Designing a minibinder for a NifU domain protein

A tryptophan on the last helix of the target stands out in a site that also takes in strands, loops and an acidic helix. The target is a NIF system FeS cluster assembly NifU C-terminal domain-containing protein from Eubacteriales, and the binder is a three-helix minibinder. Nothing here is measured: every structure and outcome is a prediction.

Target sequence: MTEELRKIEAVLDEKVRPALRAHGGEIEIDRLEDGVLYVKLLGQCAGCPSADLTNETIVEAELVKALPELVRRAAVVQTVSDELWEQAKKLLREHHL

Starting binder: DDEFREKLIQILIQLQKHIKRNIKNLEIALETPKSEDAEIIREFIRQLEKIMNMFEYYKEQLETNSSIDPKLLAKIYKVIEIFKKLEEEIRKNQ

Here is the predicted structure of the unmutated complex.
């Protein structure tokens, strides 16, 4: 597992991260499970599902090309931020309660 | 009042985008040979689709009603809480 992740990190460093960093973005491996590479996008446009889809496609293409024996799919992992949950609750409490 | 309405609609739009991402990732998970979880994953998708439709309906009500109905806001709050719990359950399953 650790050796597999090292190979994936090397491909990300060479093929993916330069473009992301040029636009203020970062990428972090969440996990590799059943040939699916789950990644988090950080920085500028983090939490933007439209940008996530574009970057997911690029990450998938580069990883499947370089490491087809390890990666068959890529998926961006995105959860609702604590800030968004709190914004929603605060807004509704001011007018609901 | 228009500012509150617009802020709430934007929050619901952002939550719907997250729902779409969750559904896509669950569909990718269904491609794996670990079929033991398949029924649980399909149930997560069904619940997310229901919440997606409820948020769409709430946005429509917020756009068309001239006054803000406290009962509508209570429903929105409850469904947001349901989505938060569901997102946590999905993460624990994966």

Each trial alters the working design, meaning the best binder so far, and is compared with it. All substitutions are in the binder.

Problem: In trial 1, K17 on helix 1 rests against target P49. What does K17R do?

Solution: The predicted effect is neutral. Arginine keeps the same charge and contact, and K17 stays.

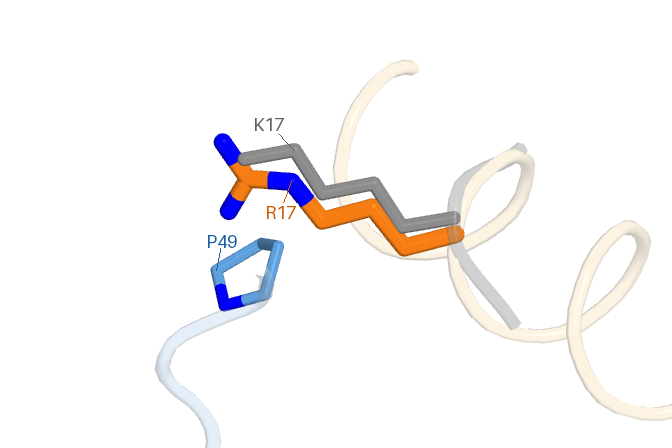
K17R beside target P49, with the old side chain gray, the new one orange and target residues blue. Here and below, any dashes link polar atoms that lie close in one sampled model; the text counts only contacts that most of the models share.

Problem: Trial 2 combines K20R, I76V and E87Q. K20 has no lasting target contact and I76 grazes target L92. E87, on helix 3, lies against target T79 and V80 and hydrogen-bonds to the V80 backbone. How does the trio fare?

Solution: It scores level with the working design and is dropped. All three positions keep their previous roles.

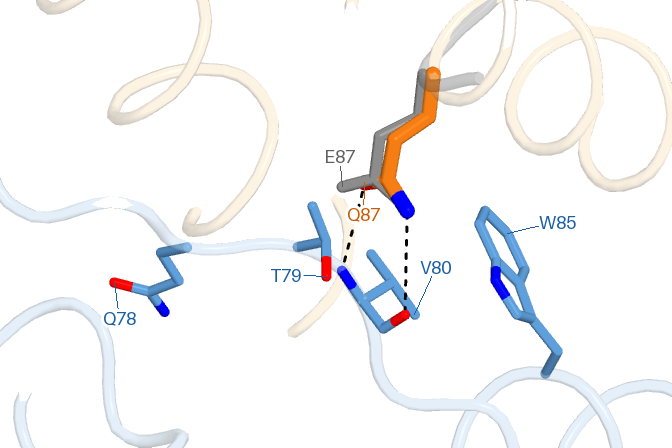
E87Q with target T79, V80 and W85.

Problem: Trial 3 pairs K24R with P70Q. K24 on helix 1 forms a salt bridge with target E56, while P70 on helix 3 brushes target H96. What happens?

Solution: The variant is predicted to bind more tightly and becomes the working design. R24 lies against target L53 and E56, pairs with E60 and hydrogen-bonds to the A74 backbone, despite the nearby positive R73. Q70 bonds to the target's H96 backbone. Either substitution could be responsible.

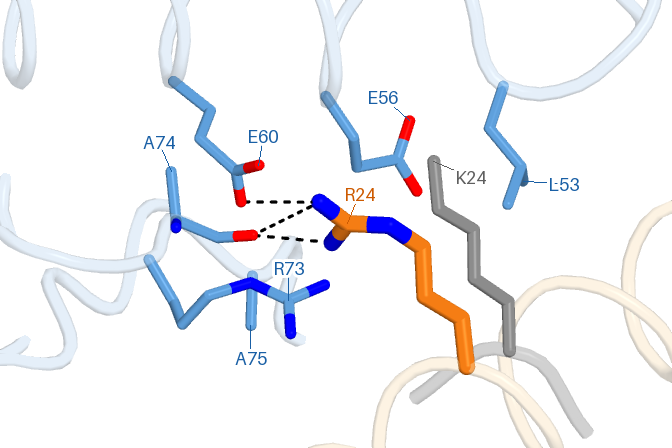
K24R with target L53, E56, E60 and A74.

Problem: N25 on helix 1 hydrogen-bonds to the backbone of target V76. How does N25E fare in trial 4?

Solution: It scores far below the working design. E25 finds a salt bridge with target R31 and touches Y38 and V77, but the backbone bond disappears, as do binder R24's links to E60 and A74. Glutamate is longer and cannot donate a hydrogen bond, which probably suits this strand poorly. N25 stays.

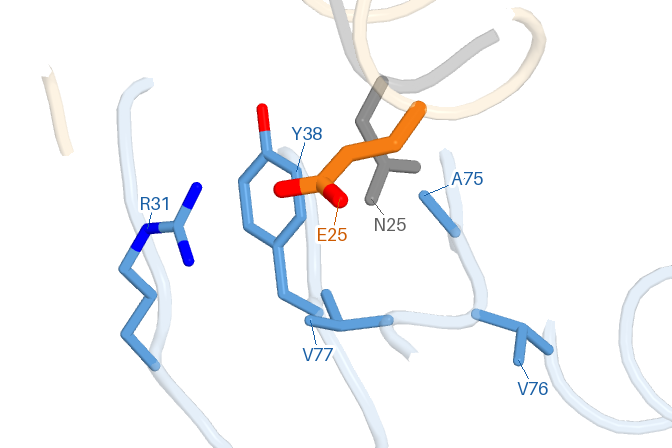
N25E with target R31, Y38, V76 and V77.

Problem: Trial 5 is R24K alone, replacing the arginine that reaches target E60 and A74. Is lysine equivalent?

Solution: The reversal is disfavored by the calculation, so R24 stays. Lysine pairs with target E56 but gives up L53, E60 and A74. Arginine's broad guanidinium group likely matters because it can engage an acid and a backbone carbonyl together.

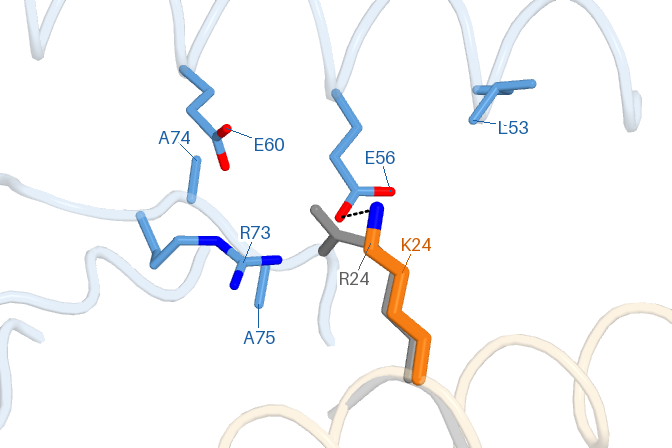
R24K with target L53, E56, E60 and A74.

Problem: Trial 6 makes L8T, I11E and I76F. On the target's last helix, binder L8 touches L91 and L92, I11 touches L84, Q87 and A88, and I76 touches L92. What follows?

Solution: The predicted effect is strongly negative, and the set is discarded. No reliable bound arrangement emerges. Polar groups on a greasy surface and crowding by phenylalanine are plausible causes, but cannot be separated.

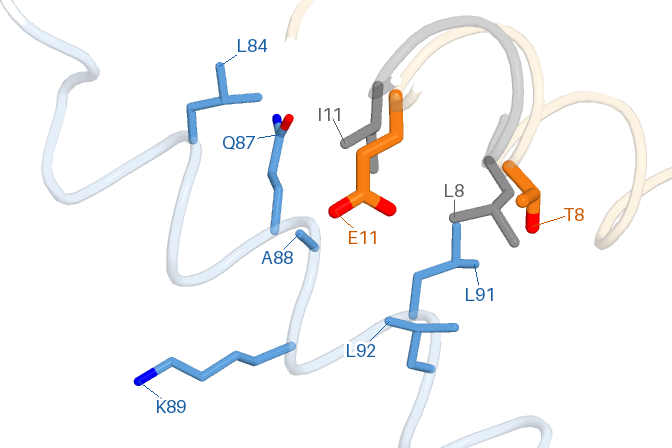
I11E and L8T, overlaid on the earlier design's pose, with target L84, A88, L91 and L92.

Problem: Trial 7 combines E31V, F83Y and E87V. E31 pairs with target R72 and R73, F83 presses on target V80 and W85, and E87 bonds to the V80 backbone. What is the result?

Solution: This is expected to be a much weaker binder, with an uncertain placement on the target, and is dropped. Valine side chains make neither salt bridges nor hydrogen bonds, and tyrosine adds a hydroxyl near nonpolar groups. Any of these might contribute.

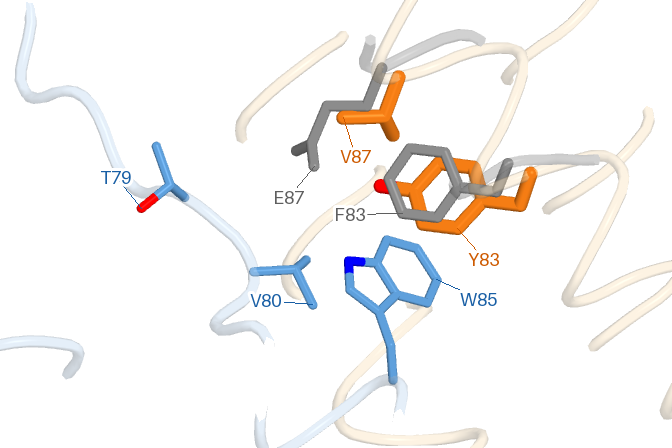
F83Y and E87V with target T79, V80 and W85.

Problem: Trial 8 applies E87Q alone, at the residue lying against target T79 and V80. Does removing the charge matter?

Solution: The substitution is favored by the calculation and is kept. Glutamine retains the packing and the V80 backbone bond, so its contacts do not explain the gain. A neutral amide may be cheaper to bury. Trial 2 showed no gain, but had other substitutions and an earlier parent.

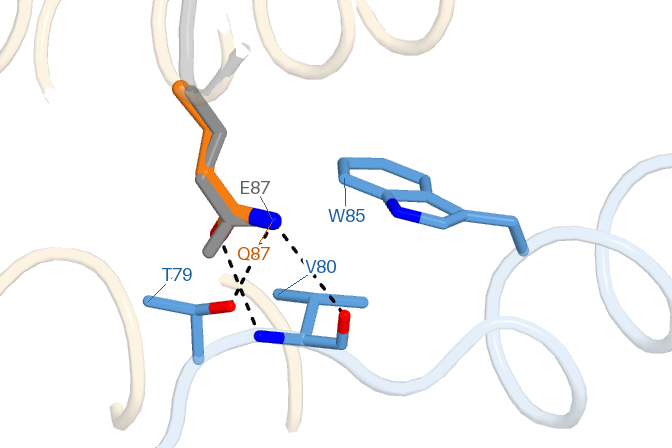
E87Q with target T79, V80 and W85.

Problem: H18 on helix 1 hydrogen-bonds to the target's G47 backbone and touches P49, T79 and V80. What does H18V do in trial 9?

Solution: The variant is predicted to bind more weakly, so H18 stays. Valine touches target Q78, T79 and V80 but loses G47 and P49, and binder R24 lets go of E60. Histidine's longer, polar side chain seems better able to span the two target loops.

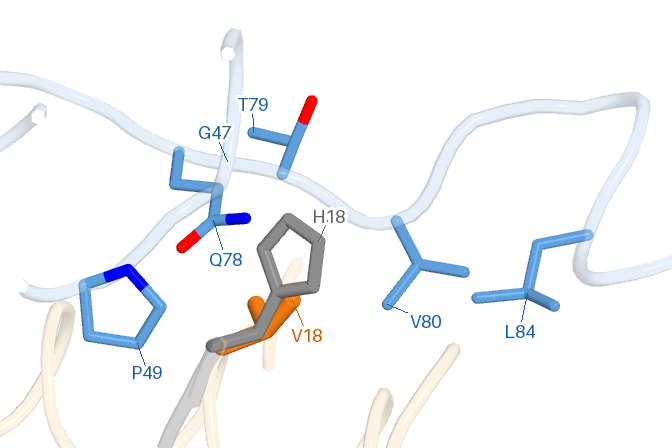
H18V with target G47, P49, T79 and V80.

Problem: I11 on helix 1 sits against target L84, Q87 and A88. How does I11H compare in trial 10?

Solution: The calculation strongly disfavors it. Histidine keeps only target Q87, and binder R24 loses E60 and A74. This spot probably needs a nonpolar side chain, which also fits the result of the set containing I11E. I11 stays.

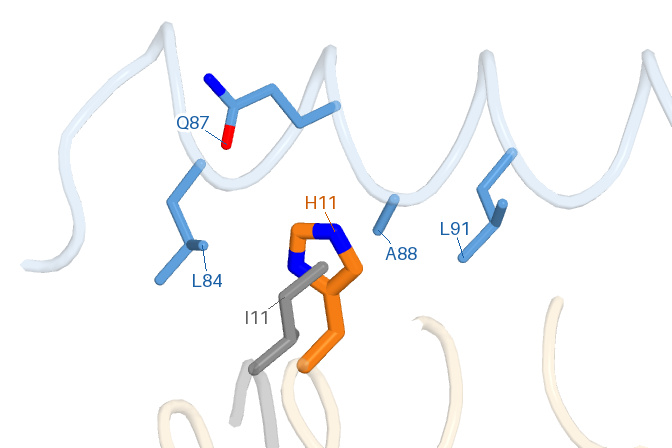
I11H with target L84, Q87 and A88.

Problem: Trial 11 joins H18V with D37K, in a loop, and V79T, on helix 3. H18 spans target G47 and V80, while D37 and V79 make no regular target contact. How does the combination score?

Solution: It scores below the working design and is set aside. V18 again loses target G47 and P49, K37 only skims target E33, and T79 of the binder stays clear. H18V alone could account for the decline.

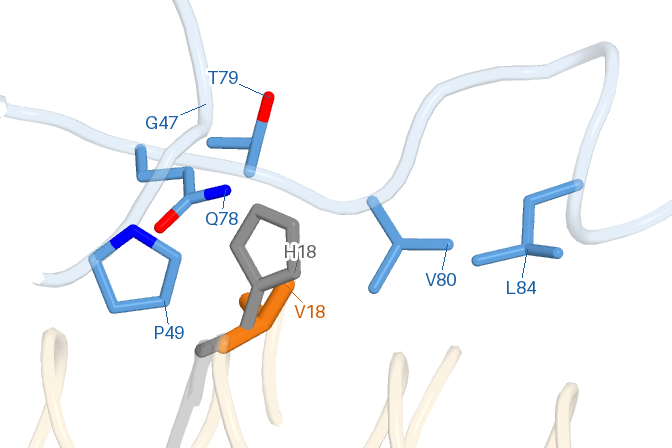
H18V with target G47, P49, Q78 and V80.

Problem: Trial 12 makes K17R, D37K and F44W. K17 now lies along target P49, S50 and A51, whereas D37 and helix 2's F44 have no persistent target contact. What happens?

Solution: The variant is expected to be a stronger binder and becomes the working design. R17 adds target C48, which binder Q14 and H18 also reach, and binder R21 bonds to the target's Q78 backbone. K37 and W44 remain out of contact. A closer fit to the C48 loop may explain the gain, but no single substitution earns the credit, and K17R alone was neutral earlier.

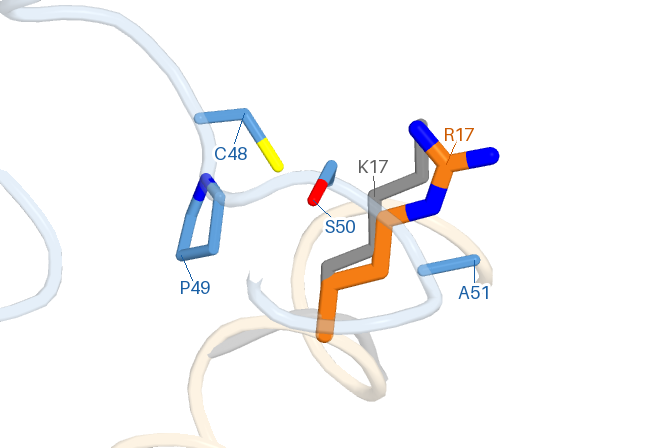
K17R with target C48, P49, S50 and A51.

Problem: Trial 13 pairs R17L with Y77M. R17 covers target C48 through A51, and Y77 on helix 3 touches target K89, L92 and L97. What is the effect?

Solution: The predicted effect is negative, and both are dropped. L17 merely grazes target P49 and L53, binder H18 loses C48 and P49, and M77 loses L97. Reduced reach at either position may be the cause.

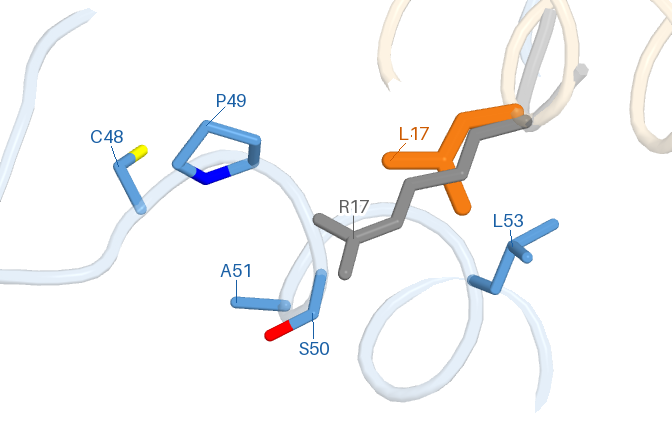
R17L with target C48, P49, A51 and L53.

Problem: Trial 14 makes L15Y, I28Y and E31Y along helix 1. L15 touches target V80 and L84, I28 touches target V36 and R73, and E31 pairs with target R72 and R73. How do the tyrosines fare?

Solution: They score far below the working design and are discarded. Y15 adds target W85, A88 and a bond to the L84 backbone, but Y28 trades V36 for A75 and Y31 forfeits the salt bridges. Binder Q14 and R17 also lose C48. Bulk or lost charge pairing may outweigh the added contacts.

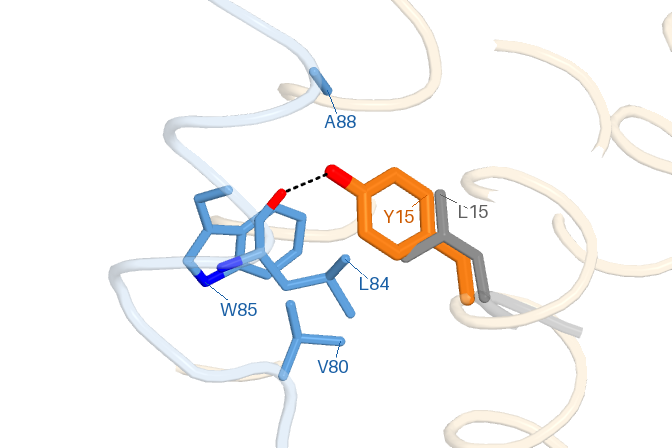
L15Y with target V80, L84, W85 and A88.

Problem: Trial 15 combines K7E and R21Q on helix 1. K7 rests on target L91, while R21 pairs with target E56, touches P49 and V76, and bonds to the Q78 backbone. What results?

Solution: The variant is predicted to bind much more weakly and is dropped. E7 still touches L91, but Q21 only brushes E56 and V76. Losing arginine's charge and reach is the likelier cause, though it is not tested alone.

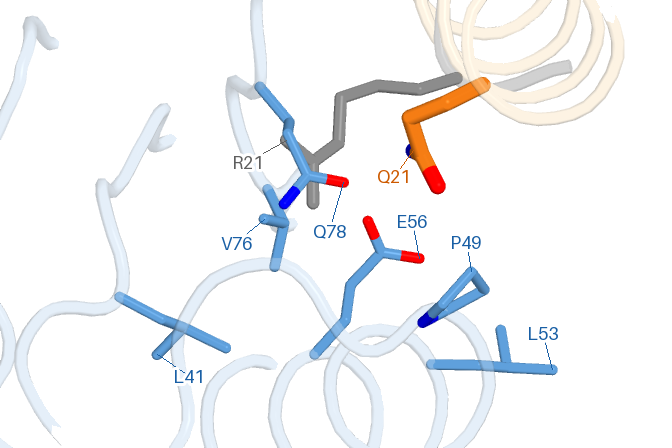
R21Q with target P49, E56, V76 and Q78.

Problem: Trial 16 makes F4H, R24K and A74G. F4 on helix 1 touches target L91 and H95, R24 links target E60 and A74, and the binder's own A74 grazes target L97. How does this compare?

Solution: The calculation strongly disfavors the set, and the working design stands. H4 loses H95, K24 pairs with E56 instead of E60, and G74 has no stable contact. R24K was already disfavored alone, and a more polar ring or a helix-loosening glycine may add to the cost.

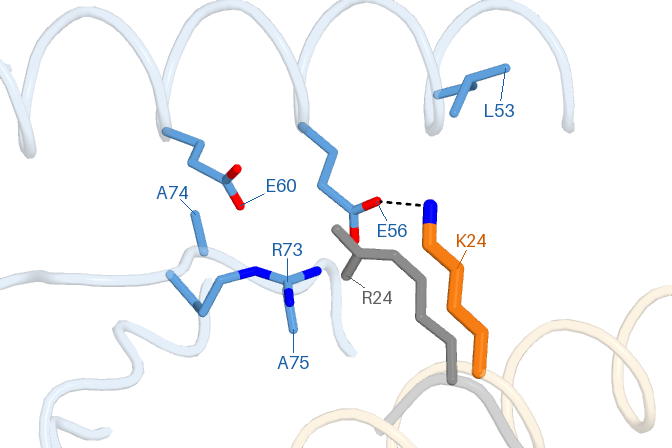
R24K with target E56, E60 and A74.

The overall best is the design from trial 12, carrying K17R, K24R, D37K, F44W, P70Q and E87Q. It scores far above the start, and its interface is modelled with confidence.

Final binder: DDEFREKLIQILIQLQRHIKRNIRNLEIALETPKSEKAEIIREWIRQLEKIMNMFEYYKEQLETNSSIDQKLLAKIYKVIEIFKKLQEEIRKNQ

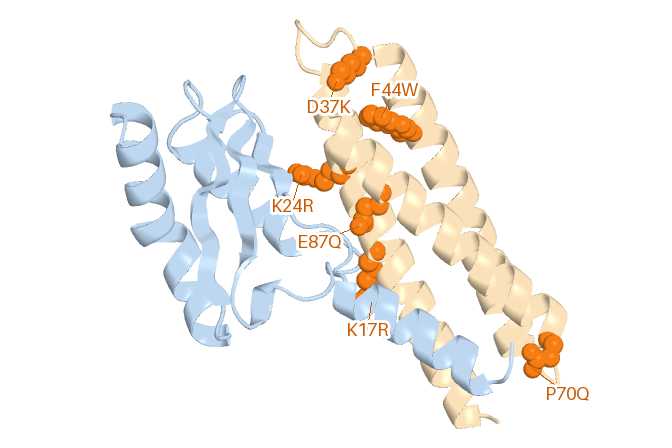
The final complex, with the target pale blue, the binder pale orange and side chains that differ from the start as orange spheres.

Against this target, the predictions favor nonpolar side chains facing the last helix and V80. Binder F4, L8, I11 and L15 cover target V80, L84, A88, L91 and L92, while binder L73, Y77, I80 and F83 cover L92 and W85. Of these, only I11 is tested alone.

Elsewhere they favor specific polar groups: arginine at binder position 24 for target E60 and the A74 backbone, asparagine at 25 for the V76 backbone, histidine at 18 between the target loops, and glutamine at 87 for the V80 backbone. Combined trials lend less certain support to R21 facing target E56, E31 facing target R72 and R73, and R17 along the C48 loop.

The predictions argue against histidine at 11, valine at 18, lysine at 24 and glutamate at 25, and against tyrosines at 15, 28 and 31 together. Keeping the charge or adding contacts is no guarantee of tighter predicted binding, especially when neighboring residues lose their hold.